The target was an anti-anti-sigma factor from Nonomuraea pusilla.

Target sequence: MTAAGAGRRGAPAGTAPSCHLLHADDLVRVTCTRGSGPSVVRLAGEVDASNAAEVGRALARARQIDELIVLDAAGLAFVDVAGVRTLARFCREGWTRLDNVPPRMMRLLRVLNWPLV

Starting nanobody, numbered sequentially along the chain: QVQLVESGGGLVQAGDSLRLSCAASGRTEDIKALGWFRQALGKEREFVAVILWSGRYTYYTDSVKGRFTISRDNAKNTVYLQMNSLKPEDTAVYYCARVLNIIDSGGRILVDYDYWGQGTQVTVSS

Computed backbone of the complex, before any changes:
């Protein structure tokens, strides 16, 4: 029986960022980088109906660690409506900054009436 | 359901300071972030600054970094914008709004928000 992290909290200032694999499949890798700033979750590859649920669960795990998430979509080569709905739901469940949103994802967000001003 | 009221604007000279207030009332538990926007005469509104309701995150447009500070008072459900070293180009009506998300698409920052108050005029003369 072990209690991980008992009596220990975050690393000292100046510690190198850590990178964690949250999910990987044949289509996508989801990683989370933690450091002195907000946690950055990166999507690399493709998100569609076949893996959107697993991606959603991986994002939820990241949210359990840090309320402030930057979702980095620079590596997102493809996303369909199911993928965009999953990502949008994640953003609505807590505050998120979406970085490097590809044009296809922006088009789908507009089709789904994402509340942009 | 949420009401936002801005105050603290006025006429000042370049180099002066002003502090704007945004008082939130109603169902404030629905607020994740509040932000300041401004609109100069004849121009489109522009984003100025945002703060998470928790206070853990702030973000500023480049033209105000180092001069403006956004902060929050939990006890009063109030967000402040401290504006130092004011310049004539800061002249605008300043609006407080509920911020829903920030989106960066190709370097273009889009701020997703759904409500703002009536605004408060800031005029900076040279």
């Amino acid at each position: 029986m072990t209690a991980a992290g008992a009596g220990r909290r975050g690393a000292p200032a100046g510690t190198a960022p850590s990178c964690h694999l949250l999910h990987a499949d044949d289509l996508v890798r989801v990683t989370c980088t933690r450091g002195s700033g907000p946690s950055v979750v990166r999507l690399a590859g493709e998100v569609d109906a076949s893996n959107a649920a697993e991606v959603g669960r991986a994002l939820a795990r990241a949210r359990q660690i840090d309320e402030l998430i930057v979702l980095d979509a620079a590596g997102l080569a493809f996303v369909d409506v199911a993928g965009v709905r999953t990502l949008a739901r994640f953003c609505r469940e807590g505050w998120t900054r979406l970085d490097n949103v590809p044009p296809r994802m922006m088009r789908l967000l507009r089709v789904l009436n994402w509340p942009l001003v | 359901q949420v009401q936002l009221v801005e105050s603290g604007g006025g006429l000042v000279q370049a180099g002066d300071s002003l502090r704007l207030s945004c008082a939130a009332s109603g169902r404030t538990e629905d607020i994740k972030a509040l932000g300041w926007f401004r609109q100069a005469l004849g121009k489109e509104r522009e984003f100025v600054a945002v703060i998470l309701w928790s206070g853990r995150y702030t973000y500023y447009t480049d033209s105000v970094k180092g001069r403006f500070t956004i902060s929050r008072d939990n006890a009063k459900n109030t967000v402040y914008l401290q504006m130092n070293s004011l310049k004539p180009e800061d002249t605008a009506v300043y609006y407080c709004a509920r911020v829903l998300n920030i989106i960066d698409s190709g370097g273009r920052i889009l701020v997703d928000y759904d409500y703002w108050g009536q605004g408060t005029q800031v005029t900076v003369s040279s």

All structures and binding outcomes here were computed, and none was measured.

## Design 1: Asp104→Asn

The binder's Asp104, in CDR3, made backbone hydrogen bonds with the target's Leu98, Asn100 and Val101, and lay against the like-charged Asp99. Changing it to Asn left predicted binding about the same, so the starting nanobody remained the parent, the best design so far. Asn104 still touched Asp99 but lost the Val101 bond. Removing the charge clash apparently bought little.

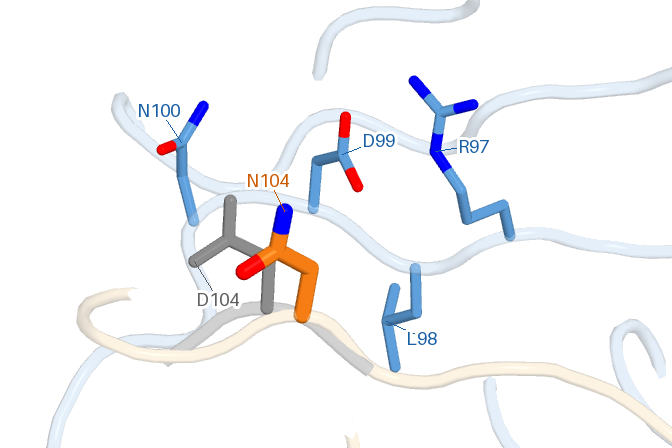
Asp104→Asn beside target residues Arg97 to Asn100, with the old side chain gray, the new one orange and the target blue. Throughout, dashed lines are the polar contacts of just the one model drawn; the discussion ignores those that don't recur across predictions.

## Design 2: Asp112→Ile

Asp112, also in CDR3, rested on the target's Pro115 and Leu116. The Ile variant scored level with the parent and was not kept. It touched only Pro115, so the added hydrophobicity found no new partner.

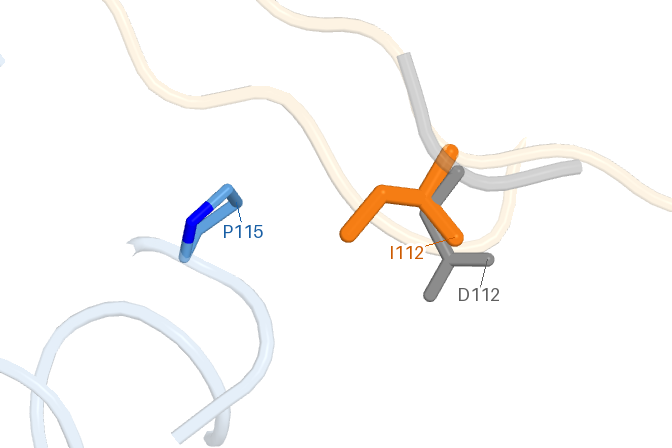
Asp112→Ile near the target's Pro115.

## Design 3: Asp112→Tyr

An aromatic ring replaced the same Asp, beside the target's Pro115 and Leu116. The edit was computed to be neutral and was dropped. The pose shifted, Tyr112 reached only Pro115, and the binder's Asp104 left the target's Asp99. Extra bulk seemed to offer nothing here.

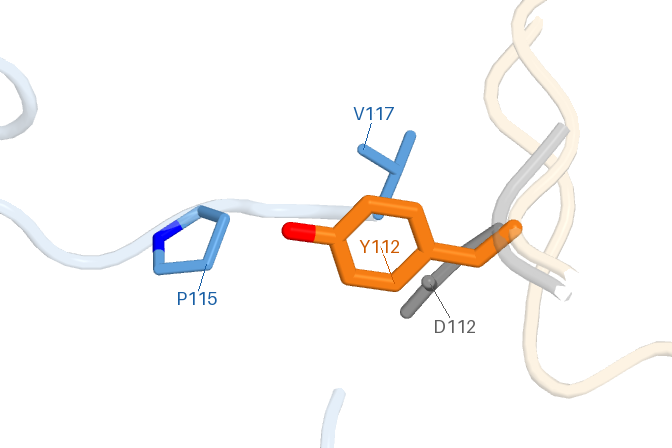
Asp112→Tyr with the target's Pro115 and Val117.

## Design 4: Leu52→Arg

Leu52, in CDR2, packed against the target's Leu68 and Trp95. With Arg there, the nanobody was predicted to bind more weakly, and the parent stood. No reliable pose emerged. A long, charged side chain probably fitted poorly against this nonpolar patch.

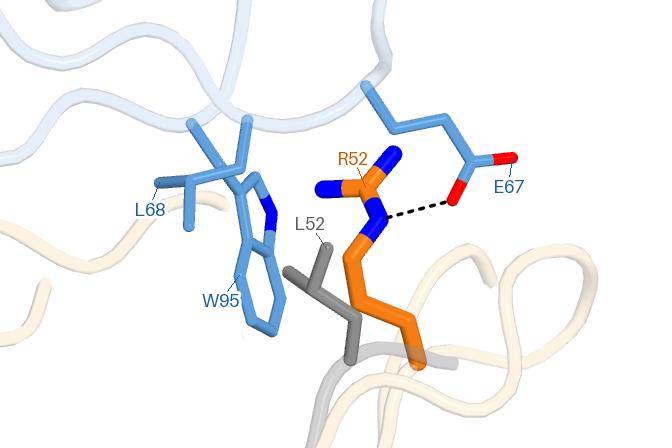
Leu52→Arg with the target's Glu67, Leu68 and Trp95.

## Design 5: Ser54→Asn + Ile102→Asp

Ser54 in CDR2 hydrogen-bonded to the target's Glu67. Ile102 in CDR3 lay on the target's Trp95 and Arg97 and paired its backbone with Leu98. This design was a poorer predicted binder and was discarded. Its placement was uncertain. Burying a carboxylate against Trp95 was a plausible cost, although neither edit was tested alone.

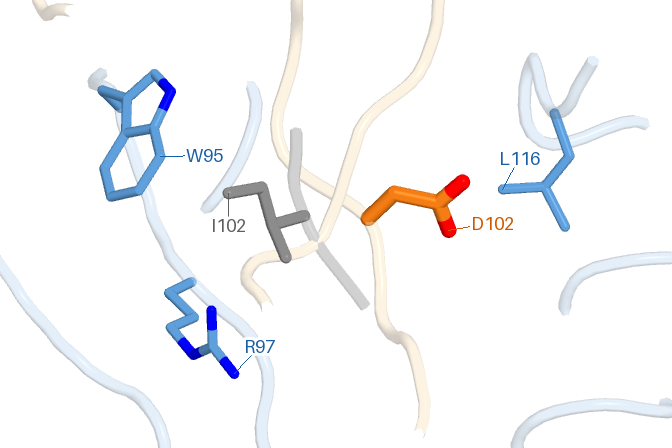
Ile102→Asp, laid onto the parent's pose, with the target's Trp95, Arg97 and Leu116.

## Design 6: Ser54→Arg + Ile103→Val

Ser54 bonded to the target's Glu67, while Ile103 in CDR3 contacted the target's Leu98, Val101 and Trp114. The pair scored about even with the parent, which stayed. Val103 kept all three partners, but Arg54 only grazed Leu68. The binder's Asn101 gained hydrogen bonds to the target backbone, while its Arg56 lost a salt bridge to Asp66, so gains and losses may have cancelled.

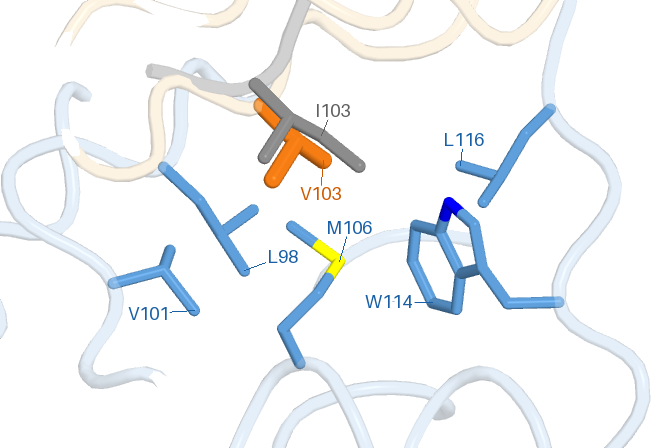
Ile103→Val among the target's Leu98, Val101, Met106, Trp114 and Leu116.

## Design 7: Leu52→Ser + Asp104→Asn + Asp112→Thr

On the target, Leu52 touched Leu68 and Trp95, Asp104 ran alongside Leu98 to Val101, and Asp112 met Pro115 and Leu116. Together the edits were predicted to stabilize the complex, and this design became the parent.

Ser52 retained Trp95, Asn104 behaved as in design 1, and Thr112 lay on Trp114 and Leu116. The binder's Phe37 also reached Val117, and its Tyr57 reached Pro38 and Glu67. Smaller or uncharged side chains may have let the surfaces settle together, but no single edit could be credited, and Asn104 alone had been neutral.

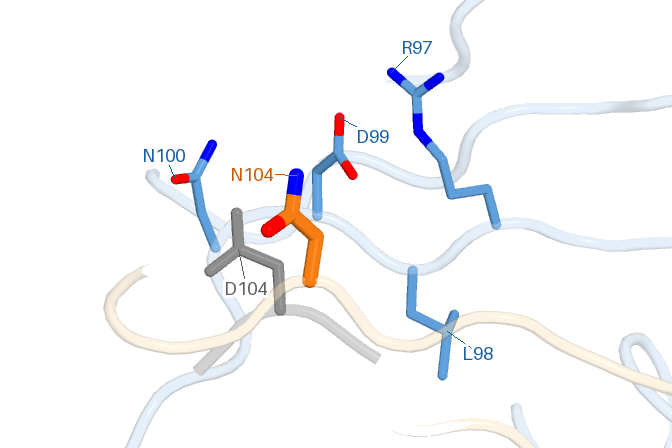
Asp104→Asn alongside the target's Arg97, Leu98, Asp99 and Asn100.

## Design 8: Tyr59→Arg + Val111→Pro

Tyr59 in CDR2 covered the target's Leu68, Trp95 and Arg97, hydrogen-bonding to the last. Val111 in CDR3 paired its backbone with the target's Val117. The combination scored below the parent and was rejected. It could not be placed with confidence. Proline lacks an amide hydrogen and may have broken the backbone pairing, while Arg59 may have repelled Arg97.

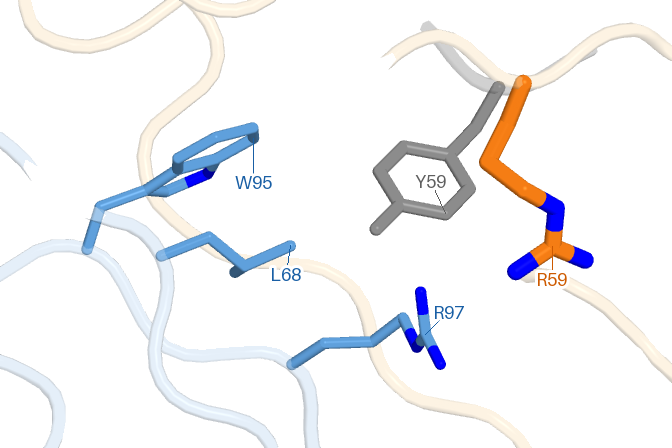
Tyr59→Arg with the target's Leu68, Trp95 and Arg97.

## Design 9: Tyr59→His

Here Tyr59 alone was changed, at its site on the target's Leu68, Trp95 and Arg97. Predicted binding was essentially unchanged, and Tyr was retained. His59 made no lasting contact, though the binder's Asn104 and Ser105 picked up the target's Val101 and Met106, respectively. Tyr59 therefore seemed dispensable, so its loss alone probably did not explain design 8.

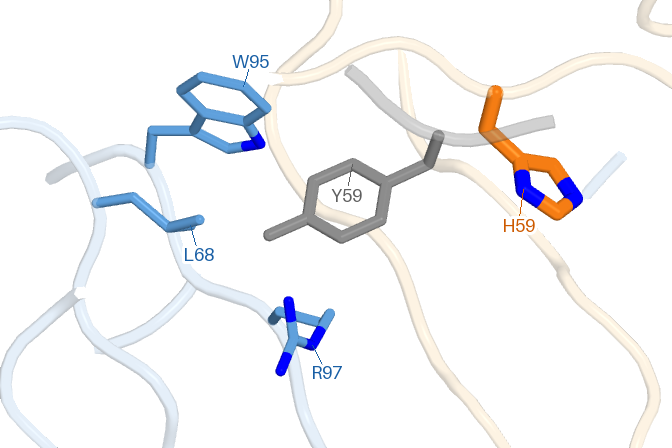
Tyr59→His near the target's Leu68, Trp95 and Arg97.

## Design 10: Ala33→Lys

Ala33, in CDR1, touched the target's Trp95. The Lys variant was predicted to bind more tightly and became the parent. Lys33 kept that contact and hydrogen-bonded to the backbone of the target's Cys91 and Gly94, while the binder's Leu100 gained Arg92 and Trp114. A target helix ends here, and its exposed carbonyls likely suited the positive amine. The gain came despite the loss of Arg56's salt bridge to the target's Asp66.

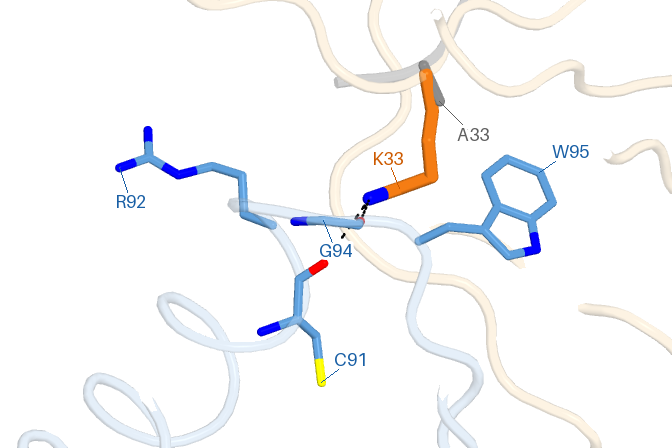
Ala33→Lys with the target's Cys91, Arg92, Gly94 and Trp95.

## Design 11: Lys32→Val + Trp53→Arg

Lys32 in CDR1 leaned on the target's Glu93, whereas Trp53 in CDR2 had no consistent partner. The pair was computed to be favorable and was carried forward. Val32 touched both Glu93 and Gly94, and Arg53 made no stable contact. Valine may have fitted the helix end more snugly, but the two effects were not separated.

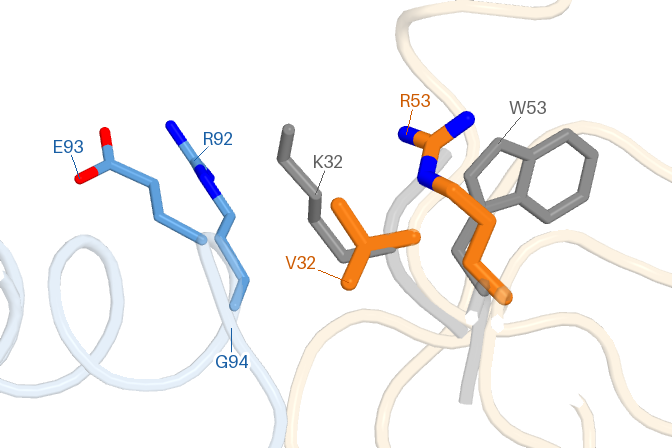
Lys32→Val + Trp53→Arg, shown with the target's Arg92, Glu93 and Gly94.

## Design 12: Asn101→Val

In the parent, the binder's Asn101 in CDR3 touched only the target's Ala88. Valine gave a better predicted binder and the next parent. It contacted Ala88, Cys91 and Leu98, between the target's helix and strand. This nonpolar recess probably preferred a branched hydrocarbon to an amide.

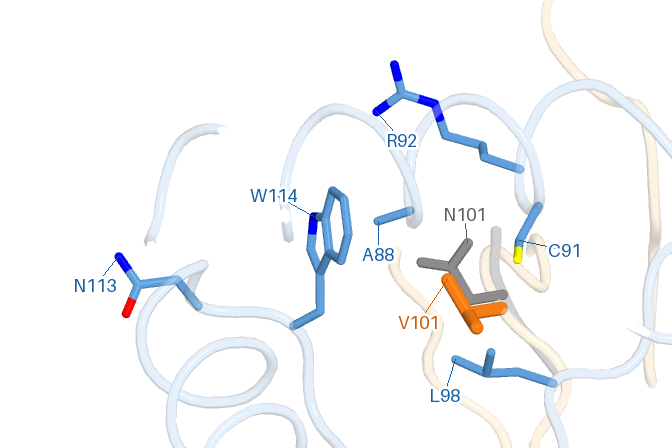
Asn101→Val among the target's Ala88, Cys91, Arg92, Leu98, Asn113 and Trp114.

## Design 13: Leu100→Phe

Leu100 in CDR3 sat against the target's Arg92 and Trp114. Phe was predicted to destabilize the complex greatly, so Leu stayed. The ring kept both partners, but the pose moved. The binder's Lys33 lost its bond to Cys91 and its Tyr59 left Arg97, while its Ser52 and Ser54 gained bonds to Glu67. The larger ring probably levered the binder out of its preferred position.

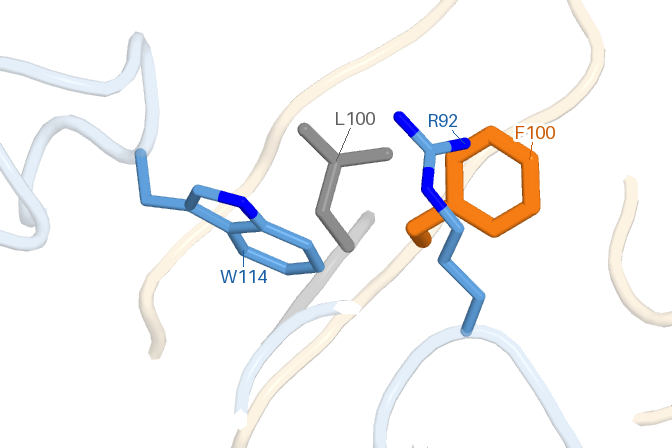
Leu100→Phe with the target's Arg92 and Trp114.

## Design 14: Val50→Leu + Tyr113→Trp

Val50 in CDR2 touched the target's Trp95. Tyr113 in CDR3 lay on the target's Pro115 and Val117, with a backbone hydrogen bond to Pro115. This design scored far below the parent and was set aside. No dependable pose was found. Both edits added bulk at existing contacts, so either could have caused crowding.

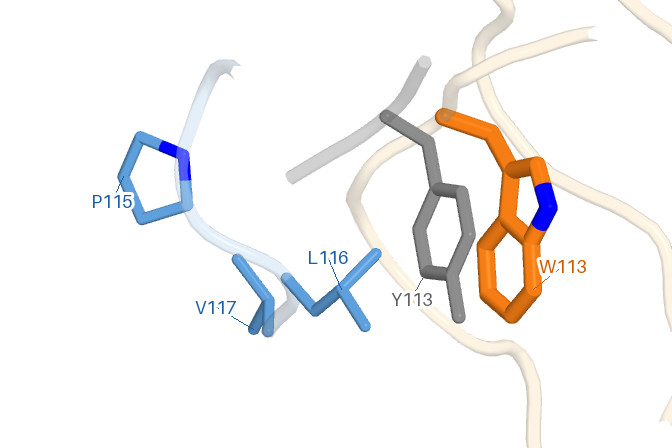
Tyr113→Trp with the target's Pro115, Leu116 and Val117.

## Design 15: Ile31→Leu + Ser54→His

Ile31 in CDR1 had no regular target contact, and Ser54 by now only brushed the target's Glu67. The variant was predicted to bind more tightly and was kept. Neither new residue held a contact. The binder's framework Trp116 gained Pro115, while its Val32 lost Glu93 and Gly94. These contacts did not explain the improvement.

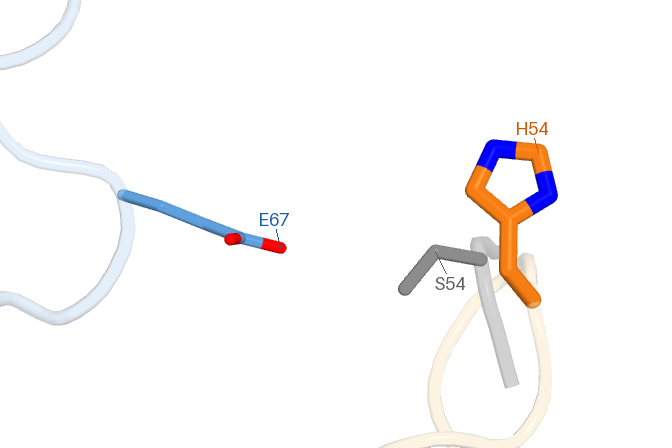
Ile31→Leu was paired with Ser54→His, which is shown here with the target's Glu67.

## What the predictions favored

Design 15 was the best overall, a far better predicted binder than the start, with a confidently modelled interface. It carried Ile31→Leu + Lys32→Val + Ala33→Lys + Leu52→Ser + Trp53→Arg + Ser54→His + Asn101→Val + Asp104→Asn + Asp112→Thr.

Final sequence: QVQLVESGGGLVQAGDSLRLSCAASGRTEDLVKLGWFRQALGKEREFVAVISRHGRYTYYTDSVKGRFTISRDNAKNTVYLQMNSLKPEDTAVYYCARVLVIINSGGRILVTYDYWGQGTQVTVSS

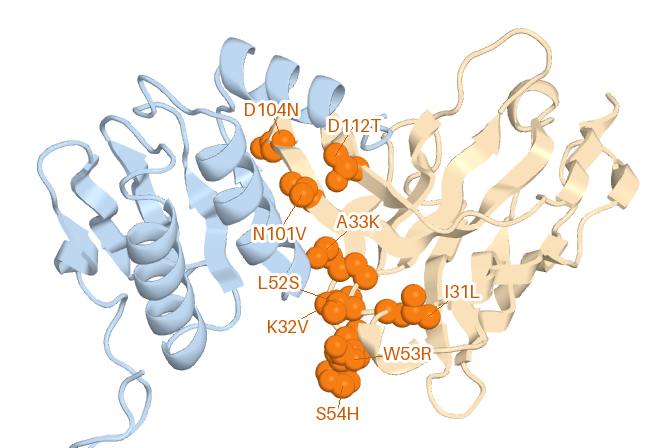
The final complex, with the target pale blue, the binder pale orange and the side chains that differ from the start as orange spheres.

The predictions favored a binder that surrounded the target's Trp95, using compact residues at 50 and 52, aromatics at 57 and 59 (the latter replaceable by His), and hydrophobic Ile102. The binder's Arg56 and Tyr57 supplied polar contacts to Glu67. The clearest single gains were Lys33, bonding to the backbone at the target's helix end, and a small hydrophobe at 101, against Ala88, Cys91 and Leu98.

CDR3 held two stretches of target backbone: Ile102 and Asn104 paired with Leu98, while Val111 and Tyr113 paired with Val117 and Pro115. Binder position 103 accepted Ile or Val, and 112 tolerated varied side chains.

The predictions argued against Arg at binder position 52 and Phe at 100. Less certainly, since these came in pairs, they disfavored Asp102, Arg59, Pro111 and extra bulk at 50 or 113.